# Side-chain replacements in a nanobody against a MoaD/ThiS family protein

The target is a bacterial member of the MoaD/ThiS family of small sulfur-carrier proteins.

Target sequence: MLTVRLTPHLKRFFPVPDEVQVDATTLPEMVQRLDDLWPGLGFYVVDERGALRENVAIWVDGTRLLDRSRFGEPVRDGAVVHVMQALSGG

Starting nanobody: QVQLVESGGALVQPGGSLRLSCAASGFTGTPLLLRWYRQAPGKEREWVAGMFPHIGETSYEDSVKGRFTISRDDARNTVYLQMNSLKPEDTAVYYCNVLKYTNYWGQGTQVTVSS

A model of the two together, with the target as the first chain:
Amino acid sequence: MLTVRLTPHLKRFFPVPDEVQVDATTLPEMVQRLDDLWPGLGFYVVDERGALRENVAIWVDGTRLLDRSRFGEPVRDGAVVHVMQALSGG
Amino acid sequence: QVQLVESGGALVQPGGSLRLSCAASGFTGTPLLLRWYRQAPGKEREWVAGMFPHIGETSYEDSVKGRFTISRDDARNTVYLQMNSLKPEDTAVYYCNVLKYTNYWGQGTQVTVSS
Repeated sequence: MLTVRLTPHLKRFFPVPDEVQVDATTLPEMVQRLDDLWPGLGFYVVDERGALRENVAIWVDGTRLLDRSRFGEPVRDGAVVHVMQALSGG
Repeated sequence: QVQLVESGGALVQPGGSLRLSCAASGFTGTPLLLRWYRQAPGKEREWVAGMFPHIGETSYEDSVKGRFTISRDDARNTVYLQMNSLKPEDTAVYYCNVLKYTNYWGQGTQVTVSS
């Protein structure tokens, strides 16, 4: 079970709460769960290859995911995940 | 049990058209991504087309843009690849892929473009 915090920018497109509990063990599973809850949300997080979009940043328990090849790795149960746009002004 | 079954592969002349189908069964809900890949003899499997089904956004590999169209029939749970203006370079085994929590692959369907 992950605690997921989404940026306010997504509220323009989806009625997302500030925080949601997601039953997932990896970040790609988390994205699938979010897309199930808010149809189309996954488009704003992953690209057509299923990789994390370049303009999206993720923090897991306060640590930014810098190596995008690790996007598919397991995440600990109870982790806090922040999903944010990485590019300010651009 | 989740299954993907491709069909529609055939021998066709250059300039011809084909429509590939991918019948999906055992899925619940809408996948995150629907995709087609292809693999020519002696080459690595390559991405051809993709769609986010909830919003209808599509994308294509450069060499097929304007010739190929990915689409979905929600009622039949089937993904299509309409292939127009076929070239010998399009000869390959075509694979359907669905991303829903994990990747699911079909067995492939052979497309041969030859005069």

The target's site comprises helical residues P28, E29, V31–R33, D35, D36, G42 and F43, and loop residues T26, P39, G40, V46–G50 and R53. Numbering is sequential along each chain, without an antibody scheme. Every structure and binding outcome here is computed, not measured.

Each round alters the running best, initially the starting nanobody, and replacements are dropped unless stated otherwise. Residues are the binder's unless marked as the target's.

## Round 1: L32->R, E57->K, Y101->N

Problem: L32 (CDR1) contacts target V31, Q32, D35, G42 and V46, E57 (CDR2) meets target F43, and Y101 (CDR3) engages target Q32, R33 and D36. Claim: this variant and the running best have similar predicted binding. True or false?

Solution: False; predicted binding is far worse, with no reliable pose. Arginine may suit leucine's partly nonpolar surroundings poorly, but no replacement is isolated.

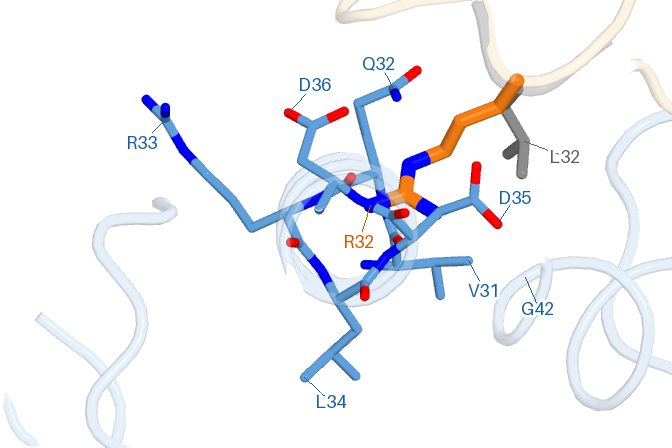
L32->R overlaid on the earlier pose near target V31, D35 and G42, with the old side chain gray, the new orange and target residues blue. Only one of the repeated predictions is pictured each time, with dashes for its possible hydrogen bonds; the description keeps to bonds found in a majority of the models.

## Round 2: E57->W, K100->N

Problem: E57 rests against target F43, and K100 (CDR3) forms a salt bridge with target D36. Does the variant retain, exceed or fall short of the running best's predicted binding?

Solution: It retains it. W57 still meets target F43, N100 hydrogen-bonds to target Q32, and S59 to target E48. These bonds may offset the lost bridge.

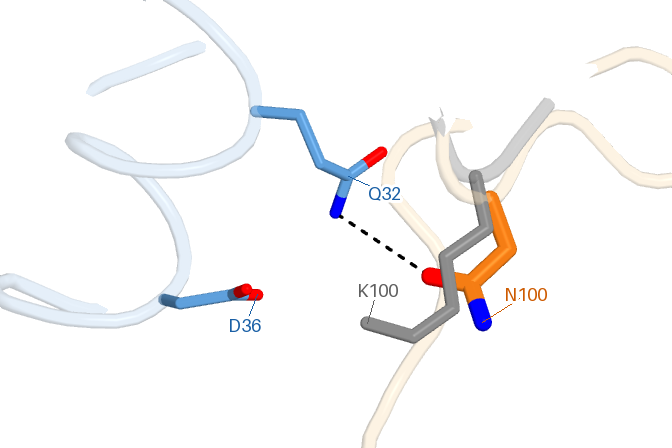
K100->N with target Q32 and D36.

## Round 3: L99->V, K100->D

Problem: L99 (CDR3) grazes target Q32 and G50, while K100 pairs with target D36. Assess whether replacing them damages predicted binding.

Solution: It does. V99 grazes only target Q32, D100 hydrogen-bonds to that residue, and F52 reaches target G42. A negative charge near target D36 may be unfavorable.

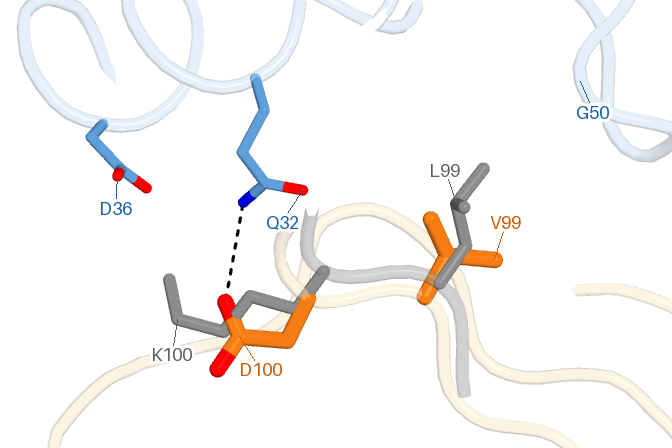
K100->D and L99->V with target Q32, D36 and G50.

## Round 4: P31->H, R35->K

Problem: In CDR1, P31 brushes target Q32 and D35, and R35 hydrogen-bonds to target R49's backbone. True or false: these replacements favor predicted binding.

Solution: False; they strongly disfavor it, leaving the pose uncertain. Proline's rigidity may shape the loop, though either replacement could be responsible.

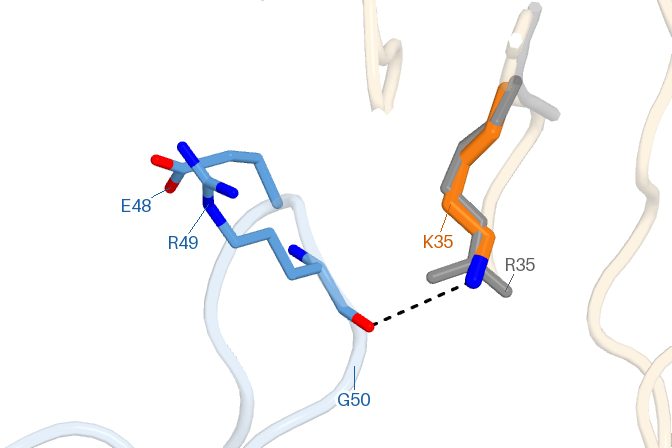
R35->K with target E48, R49 and G50.

## Round 5: P31->A, L32->V, L33->I

Problem: P31 lies at the interface's edge, L32 spans target V31 to V46, and L33 touches target E48. Do these replacements make a better predicted binder?

Solution: No, a far worse one, without a dependable pose. Losing proline and adding two beta-branched residues may reshape CDR1.

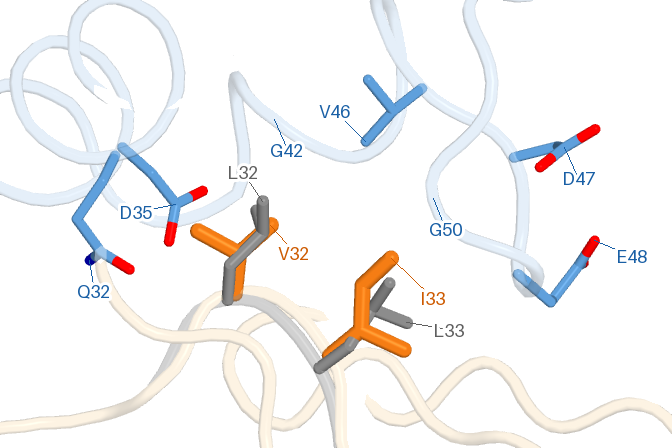
L32->V and L33->I with target Q32, D35, V46 and E48.

## Round 6: F52->V, K100->Y, Y101->R

Problem: F52 (CDR2) lies against target F43, V46, D47 and E48, while K100 and Y101 both bond to target D36. Claim: predicted binding stays about equal. True or false?

Solution: False; it is far worse, and no credible pose emerges. Valine probably cannot cover the ring's footprint, though the CDR3 replacements may contribute.

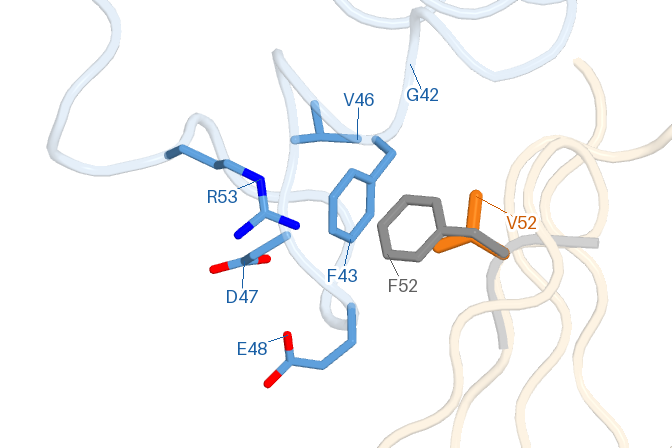
F52->V overlaid on the earlier pose near target F43 and V46–E48.

## Round 7: P31->Q, R35->S, F52->V

Problem: P31 skims target Q32 and D35, R35 bonds to target R49, and F52 covers target F43 and V46–E48. Determine how predicted binding compares with the running best's.

Solution: It falls far short, with placement unresolved. Shorter side chains at 35 and 52 may leave gaps, and proline is also gone.

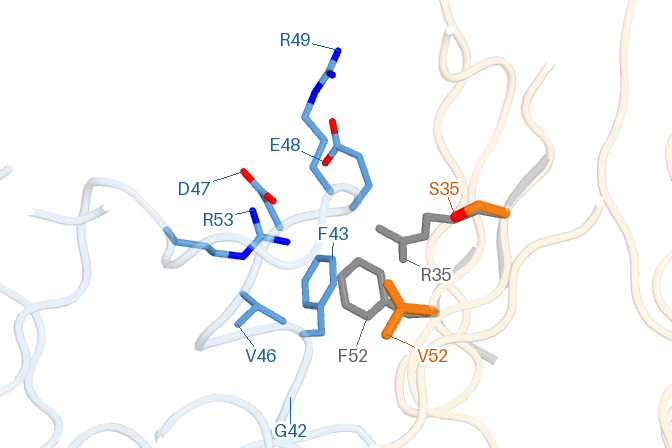
F52->V and R35->S overlaid on the earlier pose near target F43, V46 and R49.

## Round 8: L33->A, F52->D, L99->R

Problem: L33 and F52 both touch target E48, and L99 lightly meets target Q32 and G50. Assess whether these replacements harm predicted binding.

Solution: They do, severely, and no trustworthy pose remains. One plausible cause is aspartate replacing a ring beside acidic target D47 and E48.

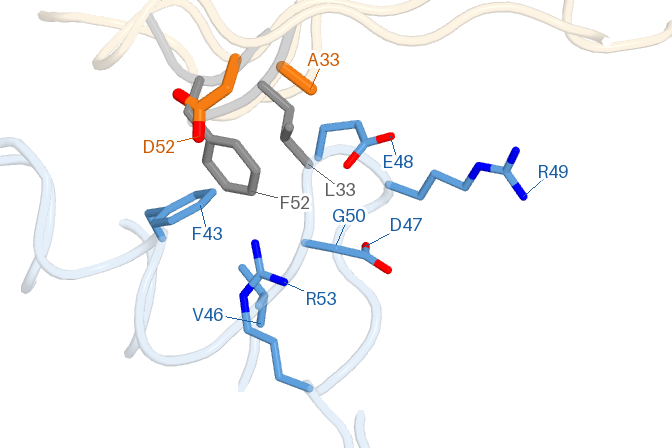
F52->D and L33->A with target F43, D47 and E48.

## Round 9: P31->L, I55->V

Problem: P31 makes only glancing contact with target Q32 and D35, and I55 (CDR2) leans on target F43. True or false: this pair favors predicted binding.

Solution: False; it strongly disfavors it, and the pose is unreliable. The recurring loss of P31 suggests that loop shape matters.

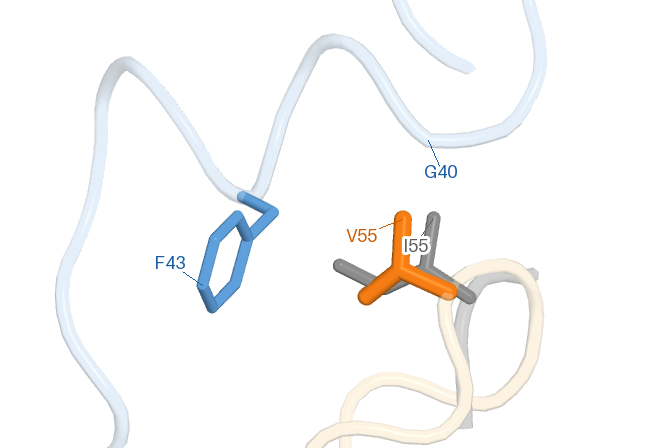
I55->V with target G40 and F43.

## Round 10: I55->V, K100->Y

Problem: I55 touches target F43, and K100 bridges to target D36. Is this variant a better predicted binder?

Solution: Yes, and it becomes the running best. V55 contacts target G40 and F43, Y100 lies against target Q32, and T30 gains a backbone hydrogen bond to that glutamine. Aromatic packing may outweigh an exposed salt bridge. Valine's acceptance here points to P31->L as round 9's problem.

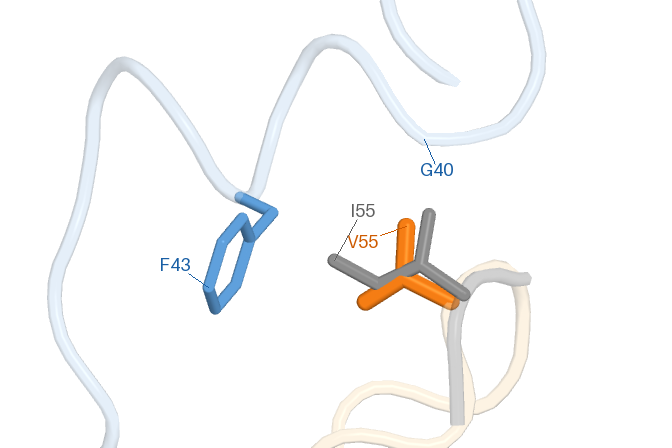
I55->V with target G40 and F43.

## Round 11: H54->R, E57->R, Y101->F

Problem: H54 (CDR2) touches target P39, and E57 target F43. Y101 now contacts target E29, Q32 and R33 and hydrogen-bonds to target D36. Claim: predicted binding is about unchanged. True or false?

Solution: False; it improves, and all three carry forward. R54 keeps target P39, forms salt bridges with target D35 and D36, and bonds to target D35's backbone. R57 and F101 preserve the packing, without tyrosine's hydrogen bond. Framework W47 gains a bond to target E48's backbone, while L32 loses target V46. Charge pairing by R54 is a likely, though unisolated, cause.

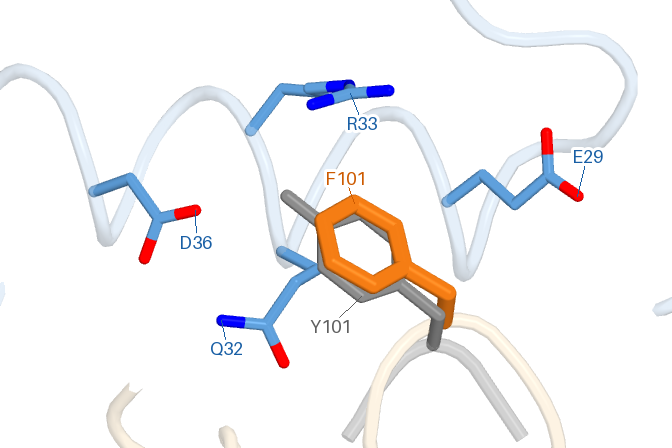
Y101->F with target E29, Q32, R33 and D36.

## Round 12: T30->P, S59->D

Problem: T30 (CDR1) makes a backbone hydrogen bond with target Q32, and S59 (CDR2) touches target E48. Is predicted binding retained, exceeded or reduced?

Solution: It is retained. P30 keeps the bond, which apparently needs no particular side chain. D59 meets target E48 despite their like charges.

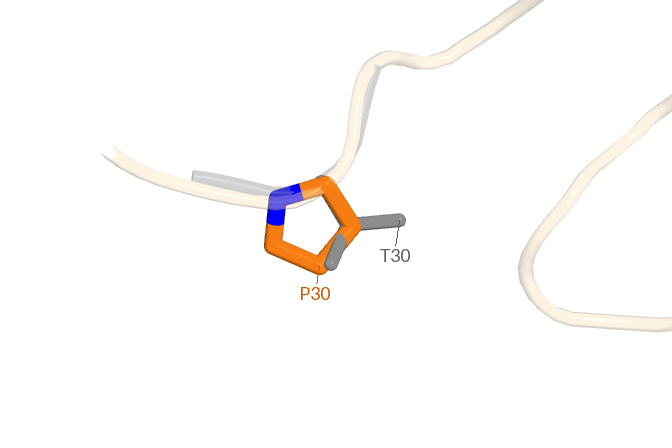
T30->P, with no target residue near enough to draw.

## Round 13: R57->E, F101->D

Problem: R57 contacts target F43, and F101 covers target E29, Q32 and R33. Assess whether these replacements damage predicted binding.

Solution: They do, greatly. E57 keeps its contact, but D101 touches only the like-charged target E29, and R54 packs less against target D36. Since earlier designs tolerate E57, repulsion and lost packing at 101 seem likelier causes.

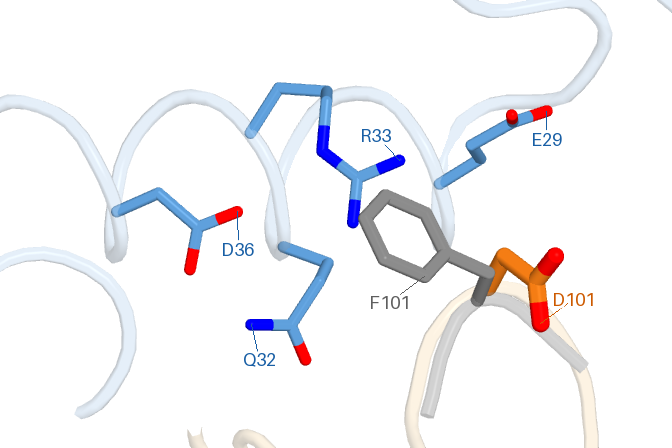
F101->D with target E29, Q32, R33 and D36.

## Round 14: L32->Q, R54->N, S59->K

Problem: L32 contacts target V31, Q32, D35 and G42, R54 pairs with target D35 and D36, and S59 meets target E48. True or false: these replacements favor predicted binding.

Solution: False; they strongly disfavor it. Q32 on the binder loses target V31 and G42. N54 hydrogen-bonds to target D35, and K59 touches target E48, but neither forms a salt bridge. Lost nonpolar contact and charge pairing may both matter.

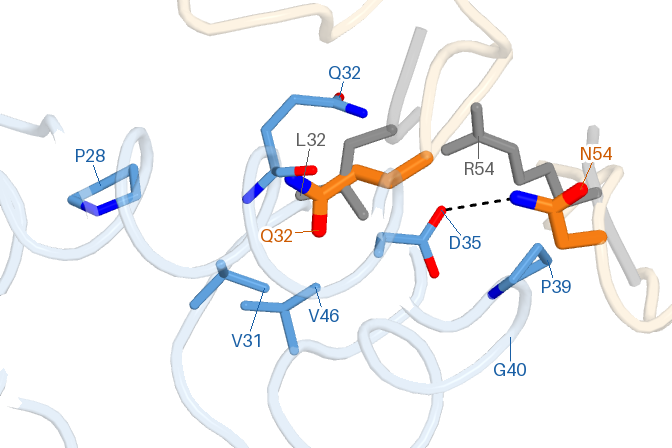
L32->Q and R54->N with target V31, Q32, D35 and P39.

## Round 15: S59->L, Y100->E

Problem: S59 sits against target E48, and Y100 against target Q32. Do these replacements yield a better predicted binder?

Solution: No, a far worse one. Both keep their partners and L32 regains target V46, so contacts don't explain the drop. As in round 3, an acid at 100 may be unwelcome.

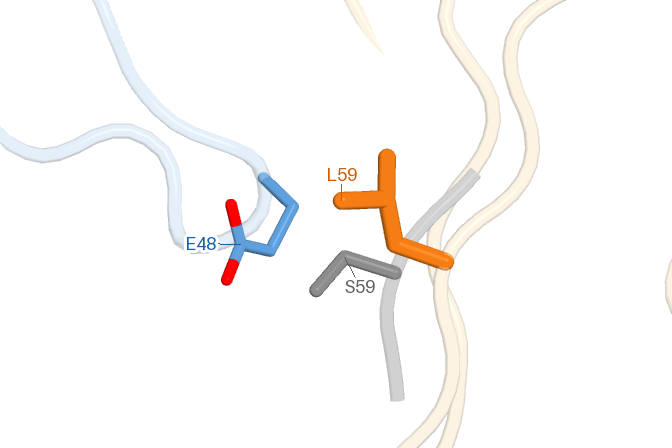
S59->L with target E48.

## Round 16: L33->N, S59->Y

Problem: L33 and S59 both contact target E48. Claim: this variant roughly matches the running best in predicted binding. True or false?

Solution: True. N33 instead hydrogen-bonds to target D47's backbone, Y59 spans target F43 and E48, and R54 packs less against target D36. Gains and losses may cancel.

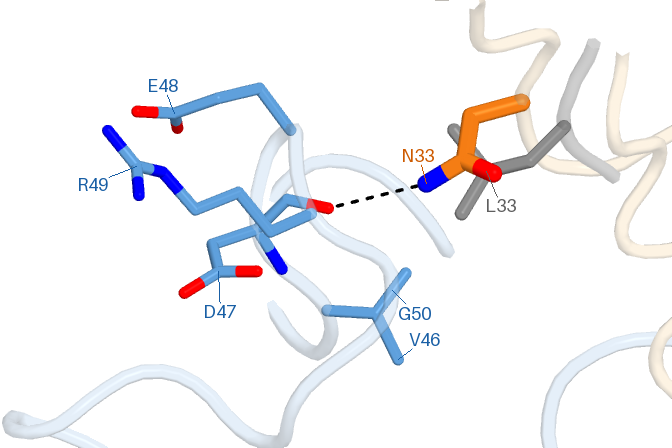
L33->N with target V46–G50.

## Round 17: R35->K, S59->D

Problem: R35 touches target R49 and bonds to its backbone, while S59 meets target E48. Determine how the variant's predicted binding compares with the running best's.

Solution: It exceeds it, and both replacements carry forward. K35 keeps arginine's contacts and D59 sits beside like-charged target E48, leaving the gain unexplained. D59 brings no gain alongside P30 in round 12, hinting that lysine helps.

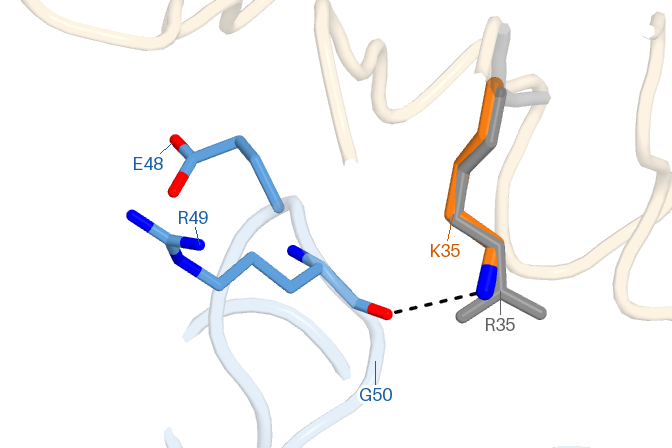
R35->K with target E48, R49 and G50.

## Round 18: G50->Y, R54->N, D59->R

Problem: G50 (CDR2) grazes target E48, D59 touches it, and R54 bridges to target D35 and D36. Assess whether predicted binding suffers.

Solution: It does, heavily. Y50 presses against target E48, R59 has no lasting contact, and N54 forfeits the salt bridges. K35 shifts from target R49 to target E48's backbone, where W47 loses its bond. Tyrosine's bulk may compound the loss of charge pairing.

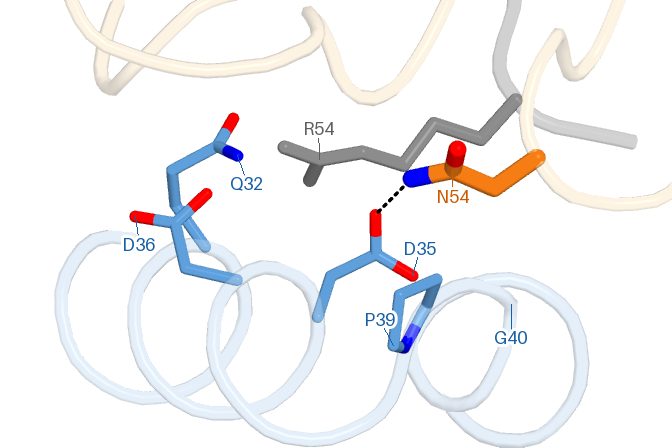
R54->N with target D35, D36 and P39.

## Round 19: L33->K, K35->L, R54->N

Problem: L33 meets target E48, K35 bonds to target R49's backbone, and R54 engages target D35 and D36. True or false: these replacements favor predicted binding.

Solution: False; it is far worse, with no convincing pose. Leucine cannot donate lysine's hydrogen bond, nor can asparagine form salt bridges, so both losses may count.

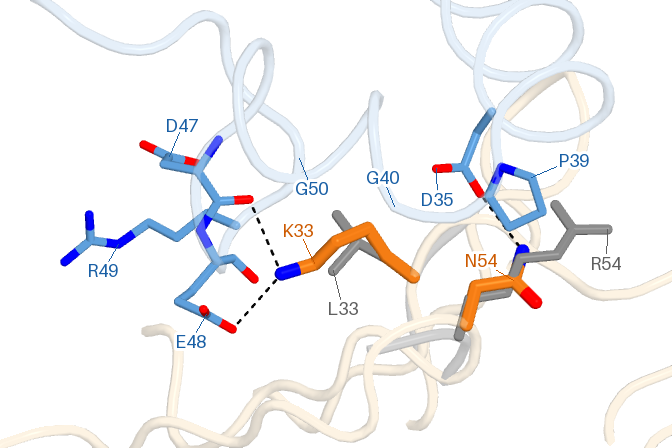
R54->N and L33->K with target D35, P39, D47 and E48.

## What this target wants from a binder

The overall best comes from round 17 and carries R35->K, H54->R, I55->V, E57->R, S59->D, K100->Y and Y101->F. It has a confidently modelled interface and far better predicted binding than the start.

Final sequence: QVQLVESGGALVQPGGSLRLSCAASGFTGTPLLLKWYRQAPGKEREWVAGMFPRVGRTDYEDSVKGRFTISRDDARNTVYLQMNSLKPEDTAVYYCNVLYFTNYWGQGTQVTVSS

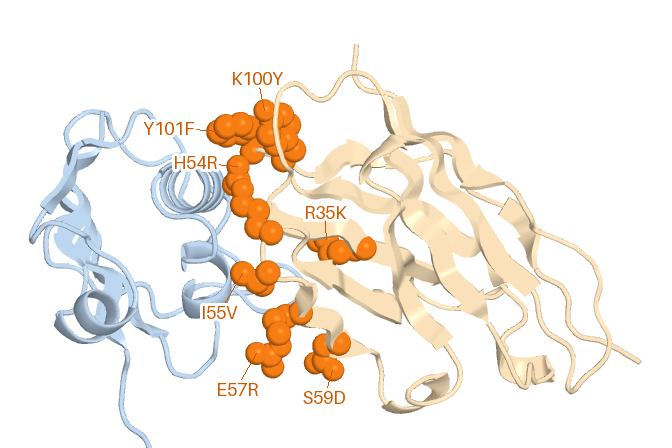
The final complex, with the target pale blue, the binder pale orange and changed side chains as orange spheres.

The predictions favor arginine at 54 against target D35 and D36, and aromatic rings at 100 and 101 over target E29, Q32 and R33. They favor keeping L32 beside target V31 and G42, and F52 across target F43 and V46–E48. Lysine at 35 and W47 supply hydrogen bonds to the target's loop backbone, while a modest nonpolar residue at 55 meets target F43. Positions 57 and 59 appear more permissive.

The predictions disfavor replacing P31, shrinking F52, putting asparagine at 54, and placing acids at 100 or 101. Bulk at 50 is also suspect. Because replacements always come in groups, each single-position preference remains an inference.